# Computed effects of sequential substitutions in a 70-residue minibinder

The target was the bacterial Phage ABA sandwich domain-containing protein.

Target sequence: MSESAIEILEEQLKALLGDSVPDQAVYNINAAMELAGMLEAEGFTFQLKDMCPKSMTETNWRATFLKEDAAFSAENPQSSVAVCMAAVEALRNGS

Starting design, the first running best: QRAFRIILEMKRLFAARGEAFSVEIEIKGGKNRIYVKVGKRVWRATFPAGEFDEVFIEILLDILEEYLSQ

Predicted complex (target, then binder):
């Protein structure tokens, strides 16, 4: 993911959650899981899945937030980015 | 981060033996769960918020101990 795409994602999270965005959520999976926990408290179920189980050299993660039969997903080689992208979709369209 | 870098190393290790390696995380009903799958076998645990890395490492040690004892 490009530096500008990361910047846009950080801006989107800040716009939706303000100061509640866990620090470094886009870069740090523990912070991203904290973000996922915040959405779970709002009624979402969260799943993060490795989509490349047989690859020796690649990862692609799918993060999904599910609420009331609606699913909001994103995929990215970096797990924390996938979580944040899915969270933005969930907060925009599922709250 | 350290856990997710380790996942790539585990994928390399198990792929050399013909086994798929994958991780799944779920947060549902106030519970954080991790599933580690090697081939057809699945190891599973719950973890407190902020303790993913520690629980993941414990699972990996159990898996490796089992495979190295064969």

Structures and outcomes alike were computed, not measured, so every binding effect below is a prediction drawn from modelled structures.

## A15E, V23L and G29L

Three substitutions were made in the starting design. In helix 1, Ala15 packed on target Met56. In strand 1, Val23 paired backbone to backbone with target Asp50. In the loop after it, the backbone of Gly29 hydrogen-bonded to target Glu40. The triple substitution was expected to weaken binding severely, so the starting design was retained. Glu15 still packed on Met56, and Leu23 kept its pairing and added contact with Trp61. Leu29, however, lost the hydrogen bond to Glu40, which may have contributed to the loss.

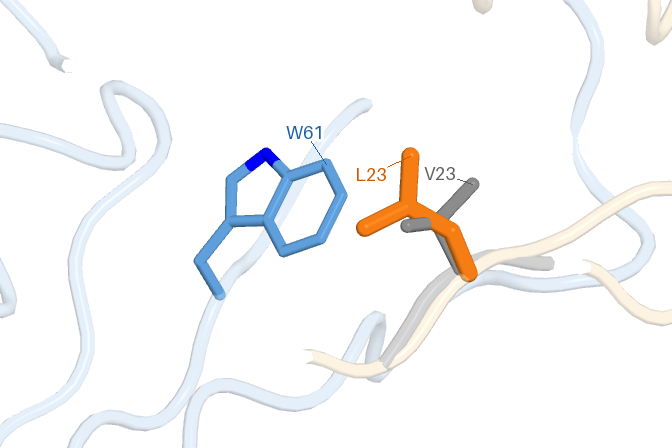
Close-up of V23L near target Trp61, with the old side chain in gray, the new one in orange and the target in blue. Each close-up shows one of several predicted models, with close polar atoms joined by dashes; only those that persist from model to model count as bonds in the text.

## K11R and F52H

Lys11, in helix 1, formed a salt bridge with target Asp50, and its side chain hydrogen-bonded to the backbone of Cys52. Phe52, in helix 2, packed on target Met33. With both substitutions, the complex was predicted to form less readily, and neither was kept. Arg11 preserved the salt bridge and also reached the backbone of Glu58. His52 packed on Asn30 and Met33 and hydrogen-bonded to Asn30. The likelier weak point was His52, a smaller and more polar ring beside Met33, although the pair was not separated.

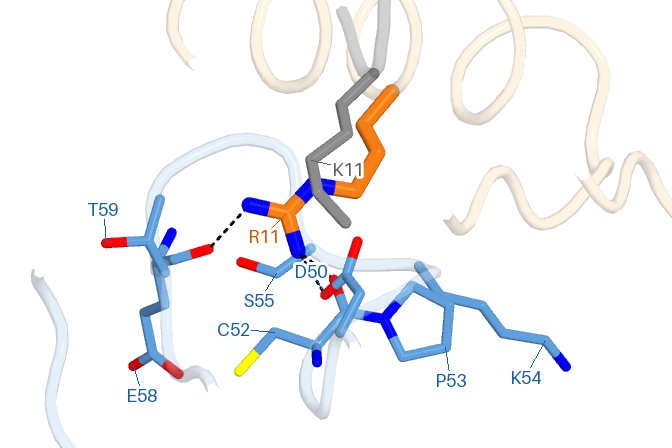
Close-up of K11R with target residues Asp50, Cys52, Pro53, Lys54, Ser55, Glu58 and Thr59.

## K11R, I25V and E66A

K11R was tried again from the starting design, now with two other substitutions. Ile25, in strand 1, packed on target Met33 and Leu48 and paired with the backbone of Leu48. Glu66, in helix 2, had no steady target contact. The K11R/I25V/E66A mutant was predicted to bind the target more avidly than the running best, and all three substitutions were carried forward. Arg11 kept the salt bridge with Asp50, and its side chain hydrogen-bonded to the backbones of Cys52, Ser55 and Glu58. Val25 kept its pairing but no longer packed on Met33. The added hydrogen bonds of arginine probably helped, though no variant isolated them.

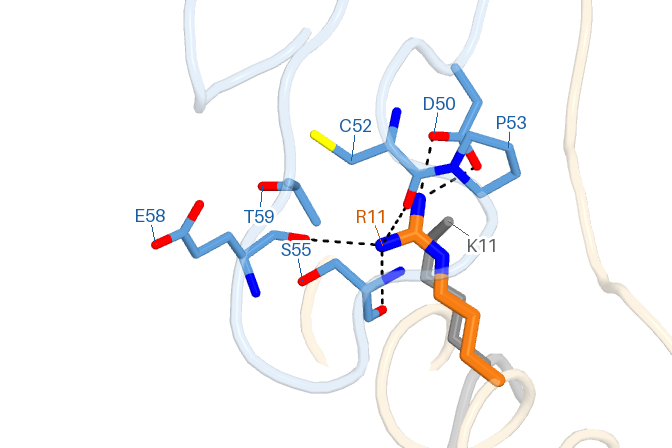
Close-up of K11R with target residues Asp50, Cys52, Pro53, Ser55, Glu58 and Thr59.

## F4M and K28A

In the new running best, Phe4 of helix 1 made only marginal contact with target Thr59 and Pro77, while Lys28 of strand 1 packed on target Thr45. The double substitution was expected to leave binding much as it was, and the running best stood. Met4 packed on Trp61, and Ala28 still touched Thr45. Both positions kept a nonpolar contact with the target, which is consistent with the small effect.

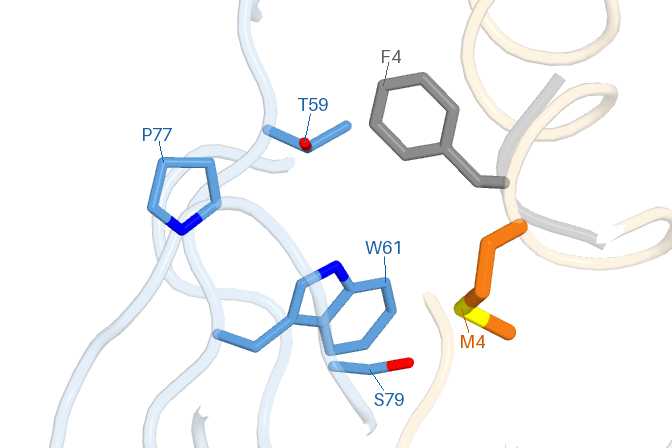
Close-up of F4M with target residues Thr59, Trp61, Pro77 and Ser79.

## Q1S, E26R and G29D

Gln1, at the start of the chain, packed on target Ile29 and hydrogen-bonded to Ser79. Glu26, in strand 1, lay at the margin of Phe46, and the backbone of Gly29 hydrogen-bonded to Glu40. With these three substitutions, the complex was predicted to form far less readily, and none was adopted. Ser1 kept only the packing on Ile29, Arg26 stayed marginal, and Asp29 lost the hydrogen bond. Asp29 also placed a negative charge near acidic Glu40, a plausible but unisolated cause.

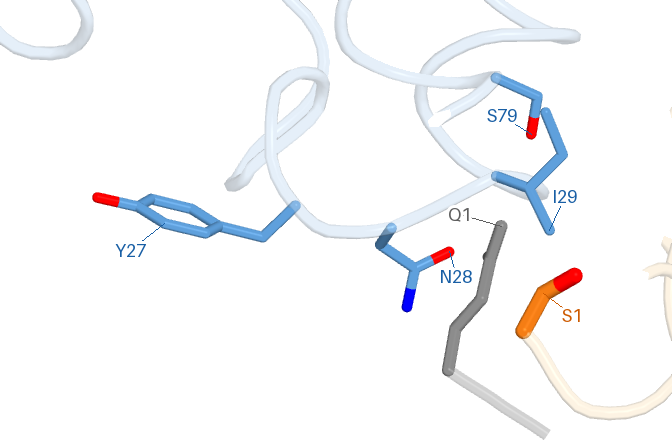
Close-up of Q1S with target residues Tyr27, Asn28, Ile29 and Ser79.

## E26K and V55T

Glu26 was again replaced, this time by lysine, together with Val55 in helix 2, which had no steady target contact. The E26K/V55T mutant was predicted to bind the target far less avidly than the running best, which was left unchanged. Lys26 packed on target Gln47, and neighbouring Glu24 gained a hydrogen bond to the same residue. Thr55 remained out of contact. The contacts therefore did not explain the loss.

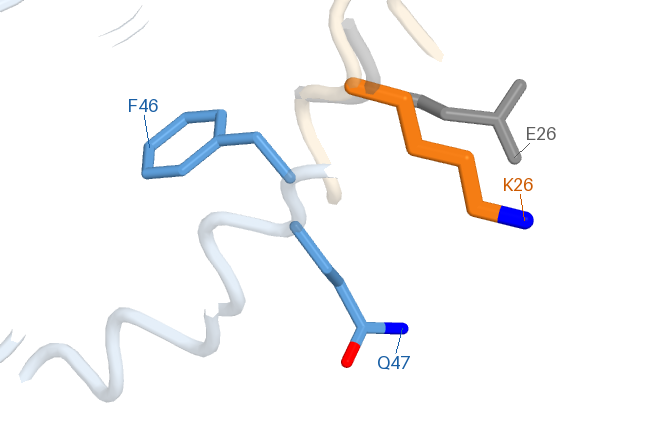
Close-up of E26K with target residues Phe46 and Gln47.

## R11H, F47V and D53Y

Arg11 held the salt bridge with target Asp50 and the hydrogen bonds to the loop backbone. Phe47, in strand 3, packed on target Met33, and the backbone of Asp53, in helix 2, hydrogen-bonded to target Asn30. The triple substitution was expected to leave binding about as it was, and the running best stood. His11 kept a hydrogen bond to Asp50 and packed on Asp50, Cys52 and Met56, but the other hydrogen bonds were lost. Val47 lost contact with Met33, while Tyr53 gained packing on Ile29. Gains and losses may have offset one another.

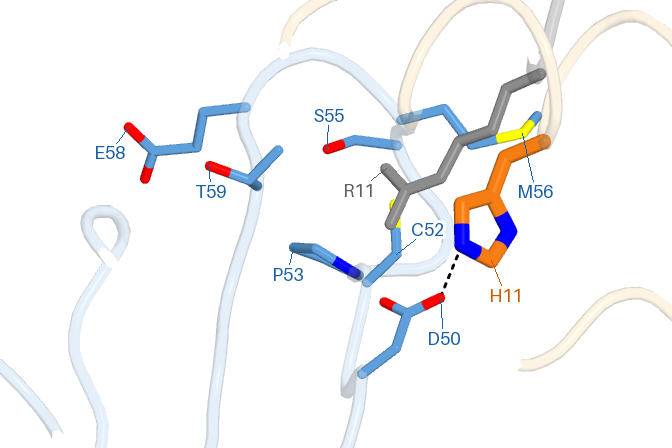
Close-up of R11H with target residues Asp50, Cys52, Pro53, Ser55, Met56, Glu58 and Thr59.

## F47E and D53E

The same Phe47 and Asp53 were next both replaced by glutamate. With these substitutions, the complex was predicted to form far less readily, and neither was kept. Glu53 retained the backbone hydrogen bond to Asn30 and packed on Ile29. Glu47 lost contact with Met33, as Val47 had done without an overall penalty. The charge on Glu47, rather than the lost contact alone, was thus the likelier problem, though the two substitutions were not separated.

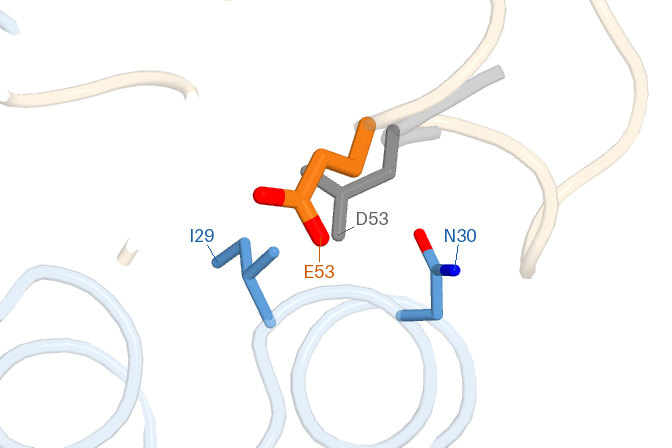
Close-up of D53E with target residues Ile29 and Asn30.

## G29W, F47M and F52I

Gly29 still offered its backbone hydrogen bond to target Glu40, and Phe47 still packed on Met33. Phe52 packed on Ile29 and Met33, and its backbone hydrogen-bonded to Asn30. The G29W/F47M/F52I mutant was predicted to bind the target less avidly than the running best, which remained in place. Ile52 kept all of these contacts and added packing on Asn30, but Met47 had no steady contact and Trp29 lost the hydrogen bond to Glu40. The loss at position 29 was a likely contributor.

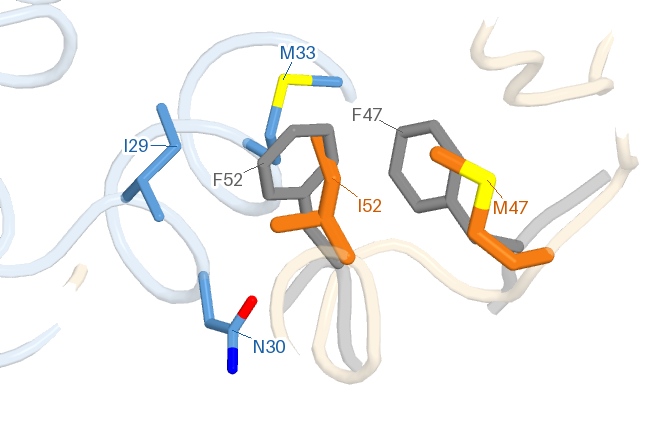
Close-up of F52I and F47M with target residues Ile29, Asn30 and Met33.

## A16R and I59F

Ala16, in helix 1, and Ile59, in helix 2, both lacked steady target contact. The double substitution was expected to improve binding, and both changes were carried forward. Neither new side chain touched the target. Elsewhere, Arg11 gained packing on Cys52, Val25 on Met33 and Asp53 on Ile29, while Leu8 lost contact with Thr57 and Thr59. Any benefit must have been indirect, and the contacts did not identify its source.

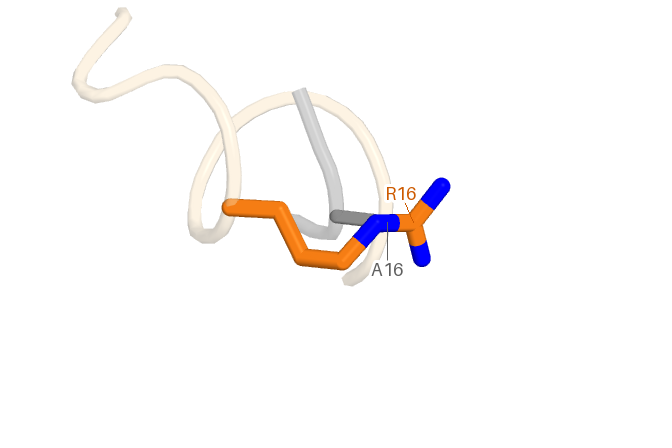
Close-up of A16R, with no target residue close enough to be drawn.

## F4M and P48K

F4M returned, now with a substitution at Pro48, a loop residue without steady target contact. Phe4 packed on target Thr59. With both substitutions, the complex was predicted to form more readily, and both were carried forward. Met4 packed on Thr59 and Trp61. Lys48 made no contact, but neighbouring Ala49 now packed on Met33 and Glu34. The extra nonpolar contact probably helped, although F4M had brought no clear gain alongside K28A, so the credit remained open.

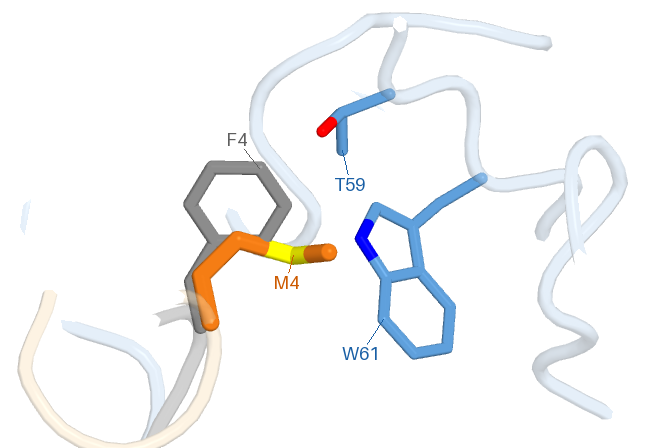
Close-up of F4M with target residues Thr59 and Trp61.

## R12K and F52H

Arg12, in helix 1, packed on target Met56. Phe52 packed on Ile29 and Met33, with its backbone hydrogen-bonded to Asn30. The R12K/F52H mutant was predicted to bind the target far less avidly than the running best, which was retained. Lys12 made only marginal contact with Met56, and His52 had no steady contact at all. Replacing a nonpolar aromatic ring with a more polar one probably contributed, as in the earlier F52H variant.

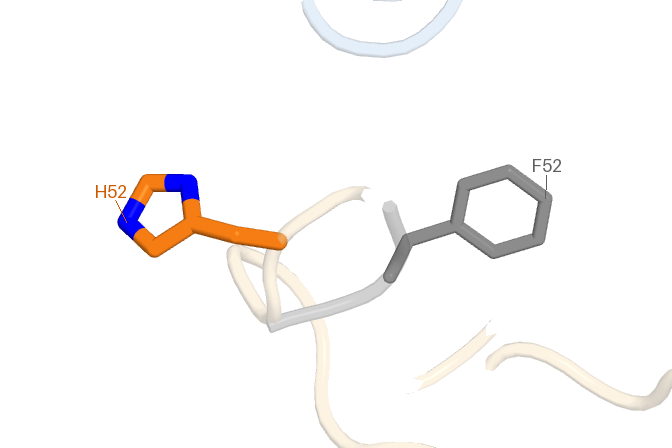
Close-up of F52H, with the old binder laid onto the new pose and no target residue close enough to be drawn.

## I27E, K28I and G29Y

Ile27, in strand 1, packed on target Ala36, Glu40 and Phe46 and paired with the backbone of Phe46. Lys28 packed on Thr45, and Gly29 hydrogen-bonded to Glu40. The triple substitution was expected to weaken binding severely, and none of it was kept. Glu27 kept the strand pairing and hydrogen-bonded to the backbone of Gly37, but its charge lay close to that of Glu40. This repulsion was a likely cause. Tyr29 also lost its hydrogen bond, whereas Ile28 still packed on Thr45.

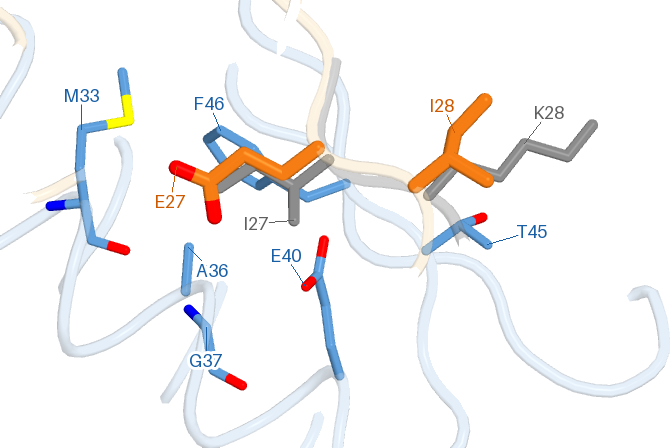
Close-up of I27E and K28I with target residues Met33, Ala36, Gly37, Glu40, Thr45 and Phe46.

## F21L and G50E

Phe21, in strand 1, made slight contact with target Pro53, and the backbone of Gly50, in a loop, hydrogen-bonded to target Asn30. With both substitutions, the complex was predicted to form about as readily, and the running best stood. Leu21 paired with the backbone of Pro53, and Glu50 kept the hydrogen bond to Asn30. Met4 lost Trp61, while Leu8 gained contacts with Met56, Thr57 and Glu58. These shifts may have balanced out.

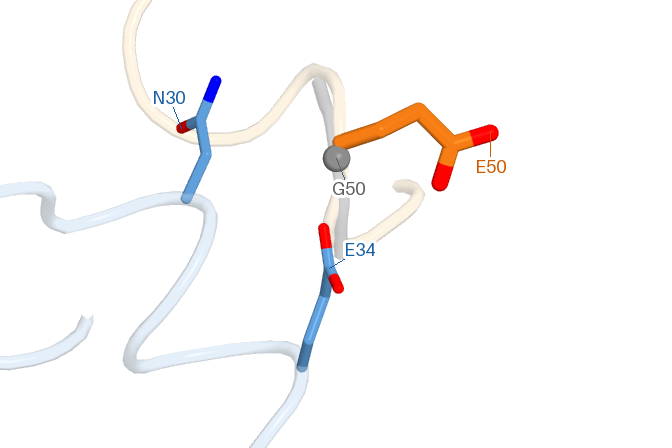
Close-up of G50E with target residues Asn30 and Glu34.

## A49P and F52Q

Ala49 packed on target Met33 and Glu34, and Phe52 on Ile29 and Met33. The A49P/F52Q mutant was predicted to bind the target far less avidly than the running best, which was left unchanged. Pro49 had no steady contact, Gln52 only grazed Asn30 and Met33, and Gly50 lost its hydrogen bond to Asn30. Polar glutamine was probably a poor substitute for phenylalanine here, but A49P may have shared the blame.

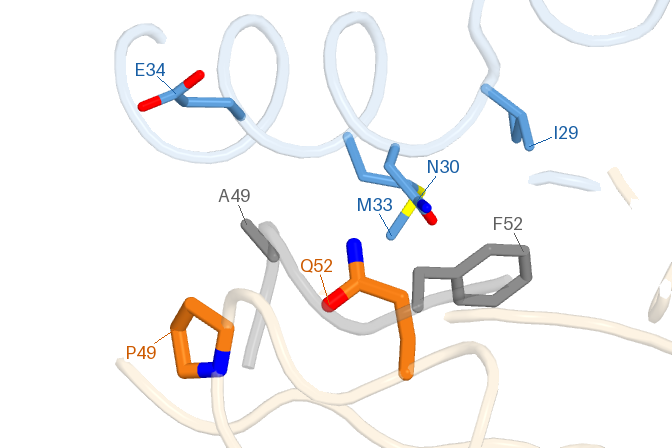
Close-up of F52Q and A49P with target residues Ile29, Asn30, Met33 and Glu34.

## E19K and A20E

Glu19 and Ala20, in the loop before strand 1, had no steady target contact. The double substitution was expected to leave binding about as it was, and neither change was adopted. Lys19 and Glu20 also stayed clear of the target, which fits the small effect.

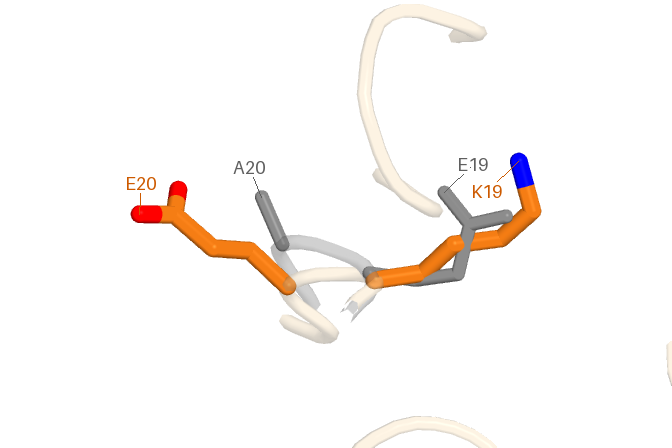
Close-up of A20E and E19K, with no target residue close enough to be drawn.

## Overall best design

The overall best was the F4M/P48K variant, which also carried K11R, I25V, E66A, A16R and I59F. It was predicted to bind far better than the starting design.

Final sequence: QRAMRIILEMRRLFARRGEAFSVEVEIKGGKNRIYVKVGKRVWRATFKAGEFDEVFIEFLLDILEAYLSQ

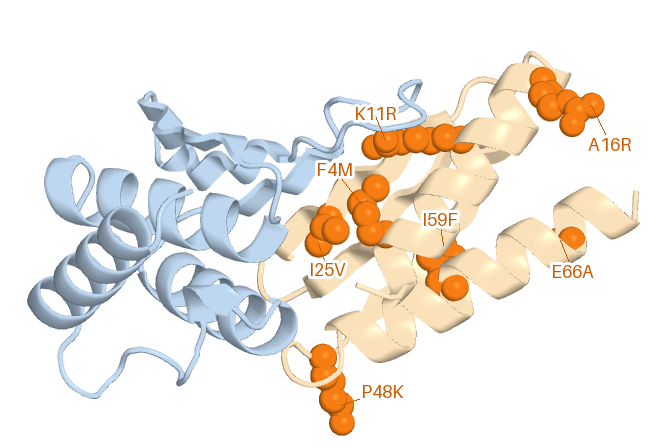
The whole final complex, with the target in pale blue, the binder in pale orange and the side chains that differ from the start as orange spheres.

## What this target wants from a binder

The predictions favored a nonpolar surface on helix 2 and strand 3 against target Ile29 and Met33. Position 52 appeared to need phenylalanine: histidine, glutamine and isoleucine all appeared in weaker variants, though always with other substitutions. Position 47 tolerated valine in one combination, but glutamate there is best avoided.

Strand 1 supplied backbone pairing to Asp50, Leu48 and Phe46. Position 27 called for a nonpolar side chain, since an acid there faced Glu40. Glycine was favored at position 29: leucine, aspartate, tryptophan and tyrosine each lost the hydrogen bond to Glu40, and every variant carrying them was predicted to be weaker. Arginine and lysine at position 26 also accompanied large losses, for reasons the contacts did not show.

On helix 1, a basic side chain at position 11 suited Asp50, and arginine reached more of the neighbouring loop than lysine did. Histidine was tolerated there in one combination. Position 4 suited a nonpolar side chain near Thr59 and Trp61. Away from the interface, positions 16, 19, 20, 48, 59 and 66 accepted the changes tried, but that freedom should not be assumed for proline at position 49.